The target is the ribosomal-processing cysteine protease Prp from Saccharibacillus, possibly a single domain of it, and the binder is a 72-residue minibinder.

Target sequence: MNSWDEDNPNPFVIRFYYNRKMTLCGFIAQGIIHSAPYGQDIVAAGVSTLVINTVHSLQELTKDKAEAAMTQNYTRCLLLDLQQRNRGSREAAVLLQSFEMGIYSIRNSYGEEHITIEQIQR

Starting design: SKALKLAEILAKEMIKFIKKLKKGDGEKELKKVLKVIEQAILSAGFSKEDAEKLVKIIEKPFSVVVEALSSN

Co-folded model of the target and the binder:
Amino acid sequence: MNSWDEDNPNPFVIRFYYNRKMTLCGFIAQGIIHSAPYGQDIVAAGVSTLVINTVHSLQELTKDKAEAAMTQNYTRCLLLDLQQRNRGSREAAVLLQSFEMGIYSIRNSYGEEHITIEQIQR
Amino acid sequence: SKALKLAEILAKEMIKFIKKLKKGDGEKELKKVLKVIEQAILSAGFSKEDAEKLVKIIEKPFSVVVEALSSN
């Protein structure tokens, strides 16, 4: 039984970026899709759902310019005007806040060993 | 992977839900999308416990979205 990938040096990490006004302006998600015991597959599904939904919703439903890249193991989504000039749509703010809330809820529900969260002000 | 395929299905359903929020019936639409999400998780082979747990997690942040966006 392969219950753990002990050779995986890349734990699941989500970095939230806040601008100088302490407004959430984006995120980087890394290492989310690595193999895990059965219960951890649902964590990966949950996190990936929130990541994919947030990036696509920002792109489809807001006018904000997003610097976005998305692969299986890496997602970056940063709203440049919000980061640099504190200018962002209400829709973008709500979508990012919902994403942040969902990520914390997953970590709190399944355990901190599955998700490392970092908060970065830049 | 099984988790990624599921996540793509769920994200598409959530995007459809978000697009519908401007009609002002967000609580009904949220209930609908949560049912679709739960069924998709079960159909992907996850346990009922996992499905119920993930649906609870998704419901909380999306209630914030419903409140904030359905007033536009």
């Amino acid at each position: 039984m392969n219950s753990w990938d002990e050779d995986n040096p890349n734990p699941f990490v989500i970095r939230f970026y806040y601008n100088r006004k302490m407004t959430l302006c984006g995120f980087i998600a890394q290492g989310i899709i690595h193999s895990a015991p059965y219960g951890q597959d649902i964590v990966a599904a949950g996190v990936s759902t929130l990541v994919i939904n947030t990036v696509h919703s920002l792109q489809e439903l807001t006018k904000d310019k997003a610097e976005a890249a998305m692969t299986q193991n890496y997602t970056r989504c940063l709203l440049l005007d919000l980061q640099q000039r504190n200018r962002g749509s209400r829709e973008a703010a709500v979508l990012l806040q919902s994403f942040e809330m969902g990520i914390y809820s997953i970590r709190n529900s399944y355990g901190e060993e599955h998700i490392t969260i970092e908060q970065i002000q830049r | 992977s099984k988790a990624l395929k599921l996540a793509e299905i769920l994200a598409k359903e959530m995007i459809k839900f978000i697009k519908k929020l401007k009609k002002g019936d967000g609580e009904k639409e949220l209930k609908k999308v949560l049912k679709v999400i739960e069924q998709a998780i079960l159909s992907a082979g996850f346990s009922k416990e996992d499905a119920e747990k993930l649906v609870k997690i998704i419901e909380k942040p999306f209630s914030v979205v419903v409140e904030a966006l359905s007033s536009n």

Every structure and outcome here comes from computational prediction, and none has been measured at the bench.

The starting design lays its first and third helices against a mostly helical surface. On helix 1, binder residues A3, A7, L10, A11 and M14 follow the target from A44 to N53. Further along, I15 meets the target's H56, I18 meets its L61, and K19 forms a salt bridge with its E60. The binder's loop residue F46 and helix 3 residues D50 and L54 gather around target I42. Helix 3 then runs along the target from Y110 back to R90, using K53, I57, P61, V64, V65, A68 and L69.

Each design is compared with the best so far, called the template, and all replacements are in the binder.

## Design 1: L54→K

L54→K is predicted to impair binding severely. In the template, this helix 3 leucine rests on target I42 and G46. The variant cannot be placed on the target with confidence, so its new contacts are unknown. A long, positively charged side chain may be hard to accommodate against this nonpolar patch. L54 stays.

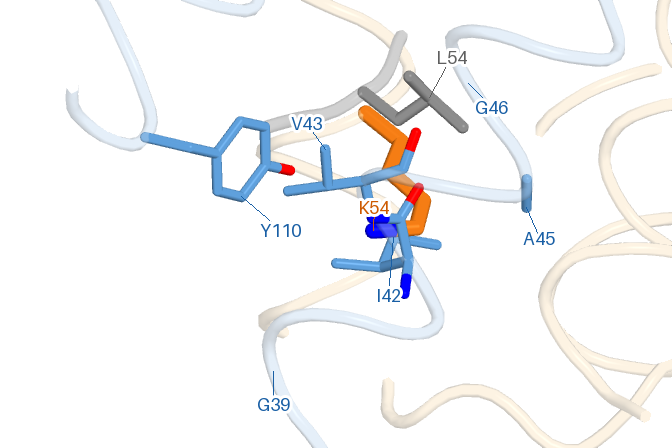
L54→K laid onto the earlier design's pose near target I42, G46 and Y110, with the old side chain gray, the new one orange and target residues blue. Only one of the repeated predictions is pictured each time, with dashes for its possible hydrogen bonds; the text counts only contacts that most of the models share.

## Design 2: M14→S

With M14→S, binding is predicted to weaken. Methionine reaches from helix 1 to target T49 and N53, whereas serine only grazes N53. The loss of nonpolar bulk probably loosens the packing, and serine's weaker preference for helices may add to the cost. The template keeps M14.

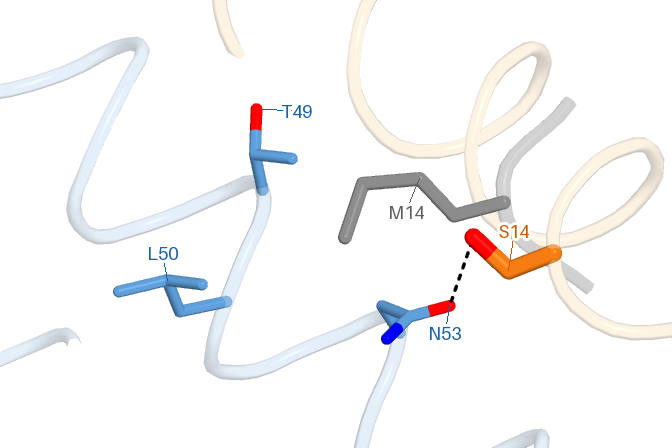
M14→S beside target T49, L50 and N53.

## Design 3: G45→A

G45→A leaves predicted binding essentially unchanged. Neither glycine nor alanine at this loop position makes a lasting contact with the target, so the added methyl group appears to have nothing to engage. The replacement is not kept.

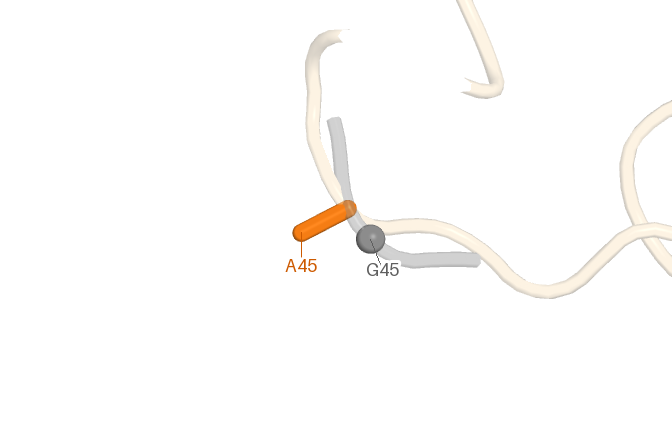
G45→A, with no target residue near enough to be drawn.

## Design 4: F46→M

Predicted binding is about the same after F46→M. Methionine lies against target D41 and I42, just as phenylalanine does, suggesting that a flexible nonpolar chain can stand in for the ring. Elsewhere, binder F62 gains contact with target N53, and binder A3 loses target A45. F46 remains.

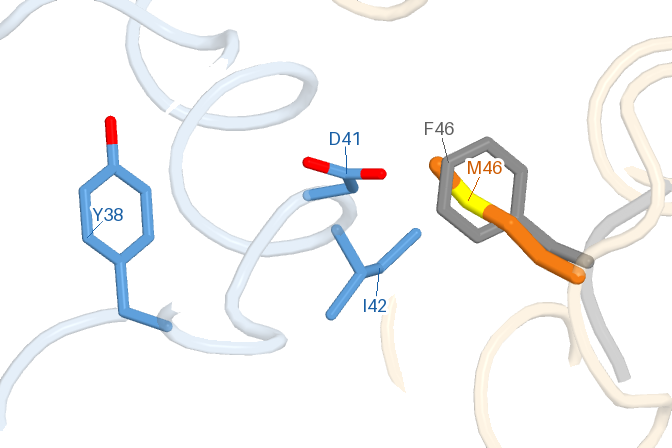
F46→M next to target Y38, D41 and I42.

## Design 5: L10→R

L10→R is predicted to impair binding. Arginine keeps leucine's packing against target T49 and adds a hydrogen bond to it. Binder L54 and I58 also pick up target A45 and L50, respectively, while binder A3 loses that same alanine. These contacts do not readily explain the decline, though partly burying a charge may cost more than the hydrogen bond returns. The template is unchanged.

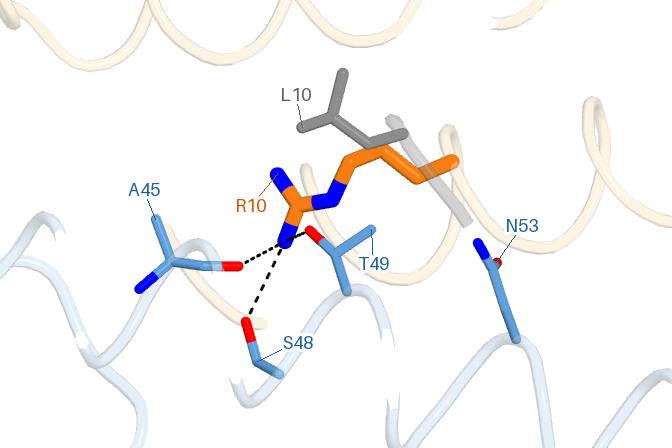
L10→R among target A45, S48, T49 and N53.

## Design 6: V64→F

V64→F is predicted to strengthen binding. Valine on helix 3 reaches only target M101, while phenylalanine spreads across V94, Q97, S98 and M101, covering neighboring turns of the target helix. The broader packing likely outweighs the contacts lost between binder M14 and target N53 and between binder P61 and target M101. This design becomes the template.

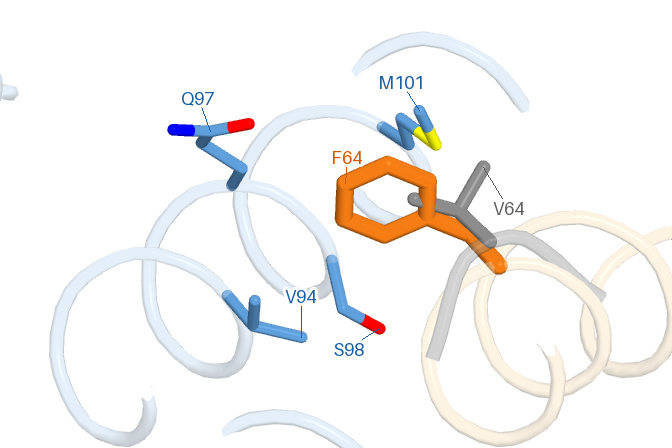
V64→F against target V94, Q97, S98 and M101.

## Design 7: A68→E

The replacement A68→E is predicted to improve binding. Alanine, near the end of helix 3, packs against target V94 and hydrogen-bonds to R90 through its backbone. Glutamate preserves both interactions and adds a salt bridge with R90. That charge pairing is the likely source of the gain, even as binder I57 loses touch with target S105. E68 joins F64 in the template.

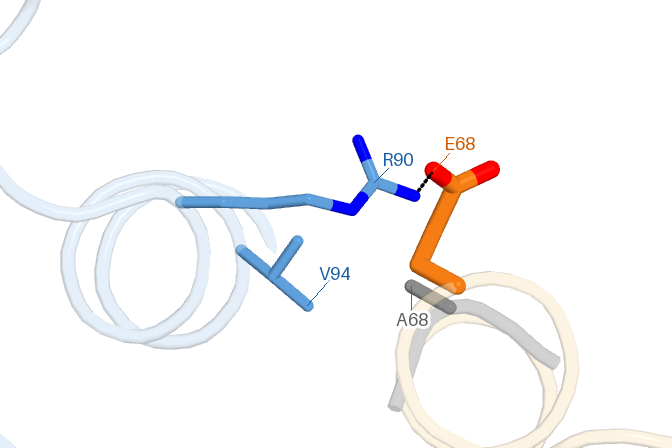
A68→E beside target R90 and V94.

## Design 8: L54→I

Binding is predicted to weaken sharply with L54→I. Isoleucine still meets target I42 but no longer reaches G46, while binder I57 regains target S105. Such modest contact changes hardly account for so large a drop. Isoleucine is as nonpolar as leucine but branches closer to the backbone, so its shape may fit poorly here. Leucine is retained.

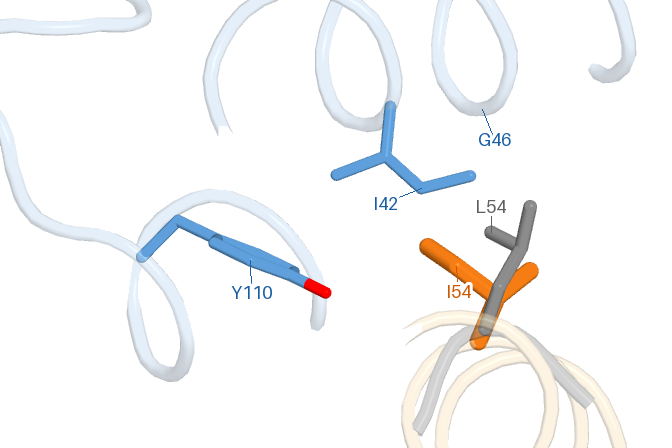
L54→I near target I42, G46 and Y110.

## Design 9: I18→L

For I18→L, the prediction is stronger binding. Both side chains pack from helix 1 onto target L61, and the differences appear elsewhere. Binder I15 now touches target S57, and binder K53 recovers its starting contacts with target S109, including the hydrogen bond to that residue's backbone. Leucine generally suits a helix better and may let the binder settle more closely, although the local contact does not show why. The template now carries L18, F64 and E68.

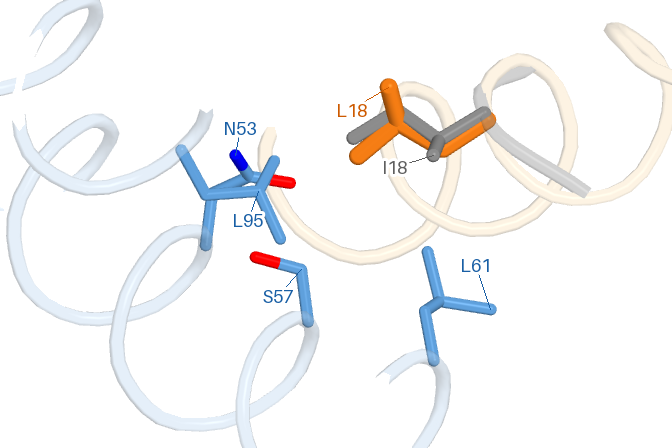
I18→L among target N53, S57, L61 and L95.

## Design 10: L18→N

L18→N is predicted to weaken binding. Asparagine still touches target L61 and adds a hydrogen bond to target S57, but the contacts of binder I15 with S57 and binder K53 with target S109 disappear. A polar amide is probably a poorer partner for the target's leucine, and it is also less favorable in a helix. L18 stays.

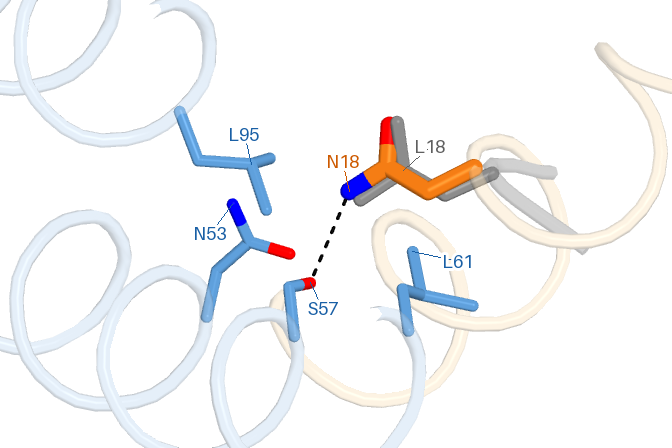
L18→N among target N53, S57, L61 and L95.

## Design 11: L54→E

L54→E makes little difference to predicted binding. Glutamate keeps the contact with target I42, gives up G46 and forms a hydrogen bond with target Y110, which may offset the lost packing. Since isoleucine also loses G46 and fares far worse, that loss alone cannot explain these outcomes. Nor is charge as such excluded: glutamate can accept a hydrogen bond from the tyrosine hydroxyl, which lysine's charged group cannot. The template keeps leucine.

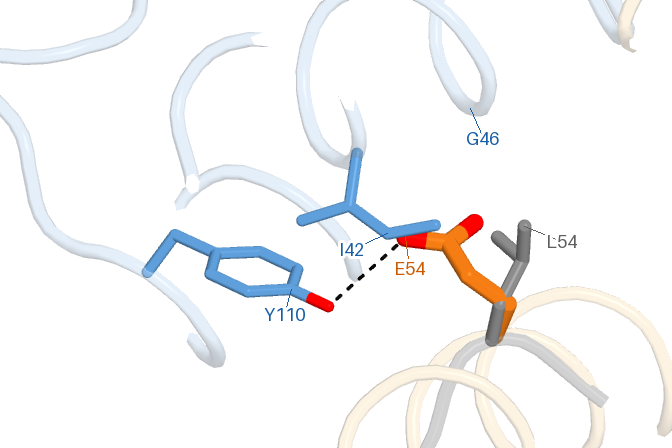
L54→E near target I42, G46 and Y110.

## Design 12: A11→V

After A11→V, predicted binding holds roughly steady. Alanine on helix 1 sits against target I52 and N53, and valine keeps both while extending to T49. On helix 3, however, binder K53 and I57 lose their contacts with target S109. There seems to be room for a slightly larger nonpolar group, without a net benefit. A11 remains.

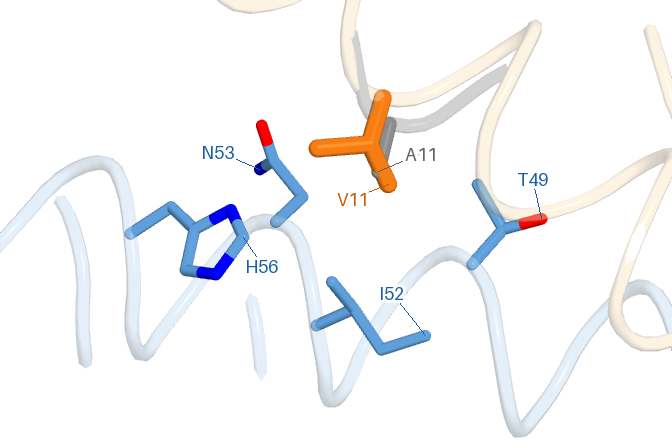
A11→V facing target T49, I52, N53 and H56.

## Design 13: A11→E

A11→E is predicted to impair binding greatly. Glutamate keeps target I52 but trades N53 for packing and a hydrogen bond with H56. Binder A7, I15 and V65 lose target T49, S57 and V94, respectively, while binder F46 gains target A45. Changes across both helices suggest that a long, charged side chain at this close approach disturbs how the whole binder sits. It is not carried forward.

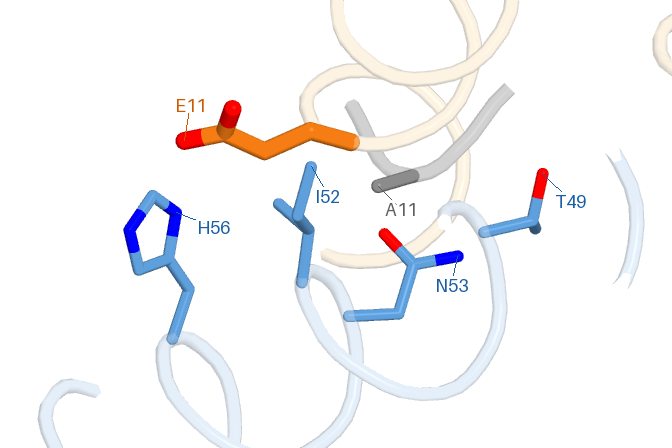
A11→E facing target T49, I52, N53 and H56.

## Design 14: A11→G

A large loss of binding is predicted for A11→G. Without alanine's methyl group, the position loses target I52 and scarcely reaches N53. Glycine probably leaves a gap and makes helix 1 less stable. Together with the valine and glutamate results, this points to a site that suits a small nonpolar side chain. Alanine is retained.

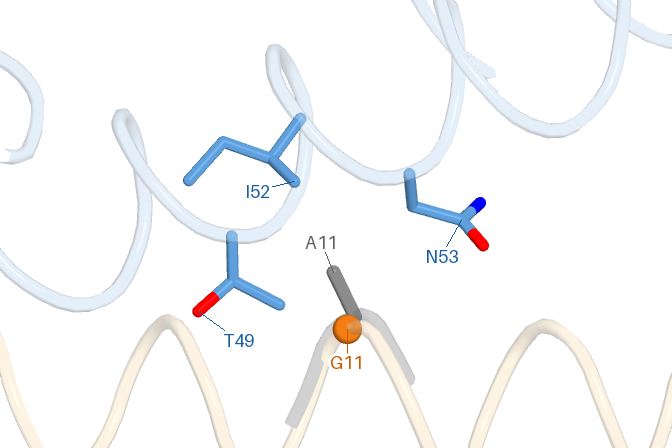
A11→G beside target T49, I52 and N53.

## Design 15: F64→Y

F64→Y is predicted to neither strengthen nor weaken binding appreciably. Tyrosine covers target V94, Q97, S98 and M101 as phenylalanine does, and adds a hydrogen bond to Q97. The shared ring appears to supply the benefit, while the new bond may merely replace one with water. F64 stays.

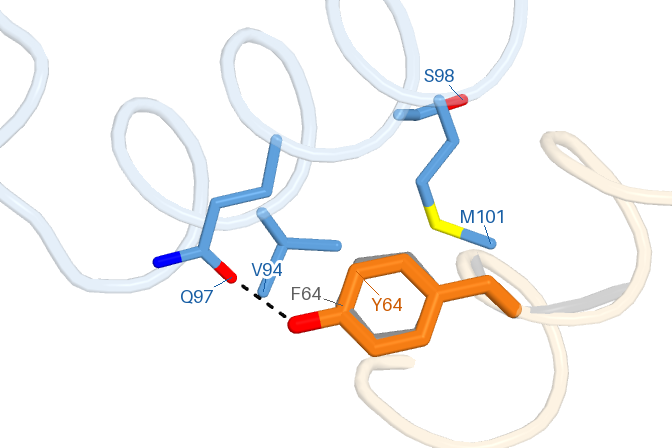
F64→Y against target V94, Q97, S98 and M101.

## Design 16: K16→E

With K16→E, no real change in binding is predicted. Neither residue at this helix 1 position steadily touches the target, which probably explains why reversing the charge is tolerated. Binder I15 and K19 lose their packing on target S57 and L61, and binder K53 loses its hydrogen bond to target S109, all without evident cost. The template keeps K16.

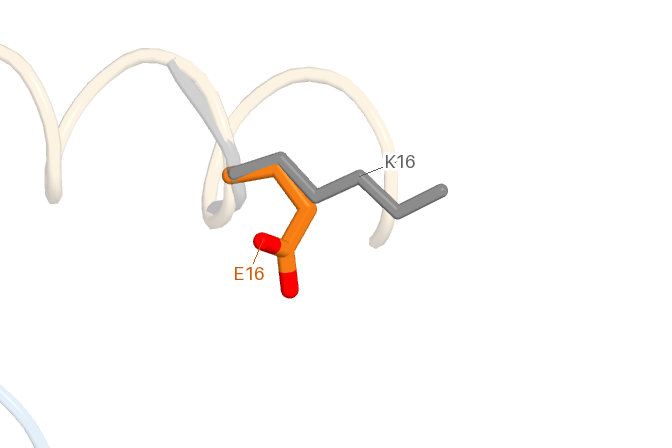
K16→E, with no target residue close enough to be shown.

## Design 17: V65→D

V65→D is predicted to weaken binding drastically. Valine on helix 3 packs against target V94, and aspartate exchanges that contact for a hydrogen bond to target S98. Binder I15 also loses target S57, and binder K53 loses target S109. One hydrogen bond is unlikely to repay the cost of placing a carboxylate in a nonpolar contact, and aspartate favors helices poorly. V65 remains.

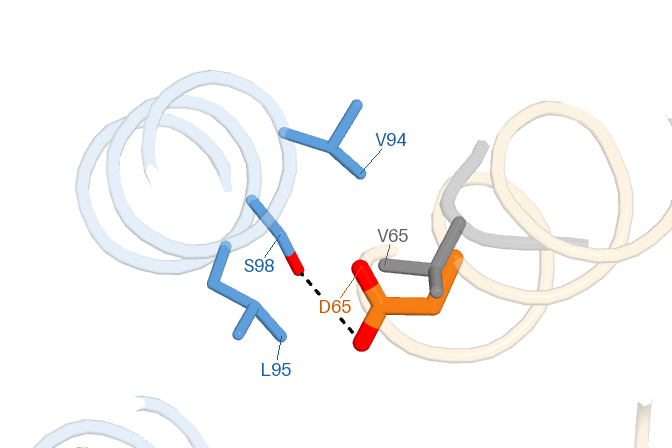
V65→D near target V94, L95 and S98.

## The final design

The best design overall is design 9, which carries I18→L/V64→F/A68→E. It is predicted to bind far more strongly than the starting design, and its interface is modelled with confidence.

Final sequence: SKALKLAEILAKEMIKFLKKLKKGDGEKELKKVLKVIEQAILSAGFSKEDAEKLVKIIEKPFSFVVEELSSN

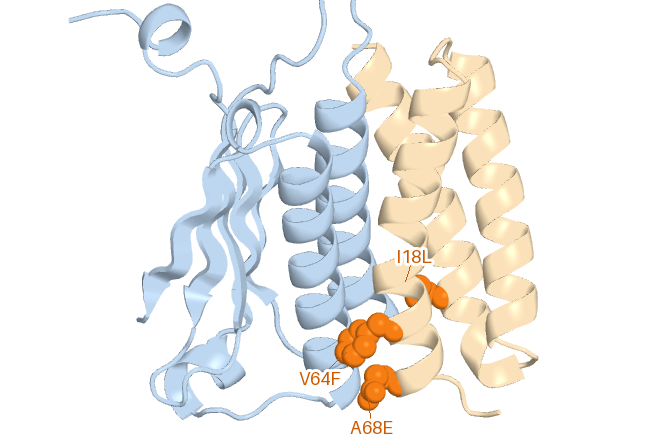
The whole final complex, with the target pale blue, the binder pale orange and the side chains that differ from the start as orange spheres.

## What this target wants

Along binder helix 1, the predictions favor nonpolar side chains of the right size: leucine at 10 against target T49, alanine or valine at 11 against target I52 and N53, and leucine at 18 against target L61. Methionine is preferred to serine at 14, although it has no steady target contact in the final model.

Along helix 3, they favor an aromatic ring at 64 over the target's V94 to M101 stretch, valine at 65 against target V94, and glutamate at 68 to pair with target R90. Position 54, beside target I42, is selective: leucine and glutamate do comparably, while lysine and isoleucine do very poorly. In the loop, position 46 takes phenylalanine or methionine. Binder K19, I57 and P61 also contribute contacts, but no design tests them.

The predictions argue against shrinking 11 to glycine or 14 to serine, and against arginine at 10, glutamate at 11, asparagine at 18 or aspartate at 65. Each of those last four gains a hydrogen bond yet is predicted to weaken binding. What the predictions favor is close nonpolar packing, with charge added where it meets a partner and leaves that packing intact.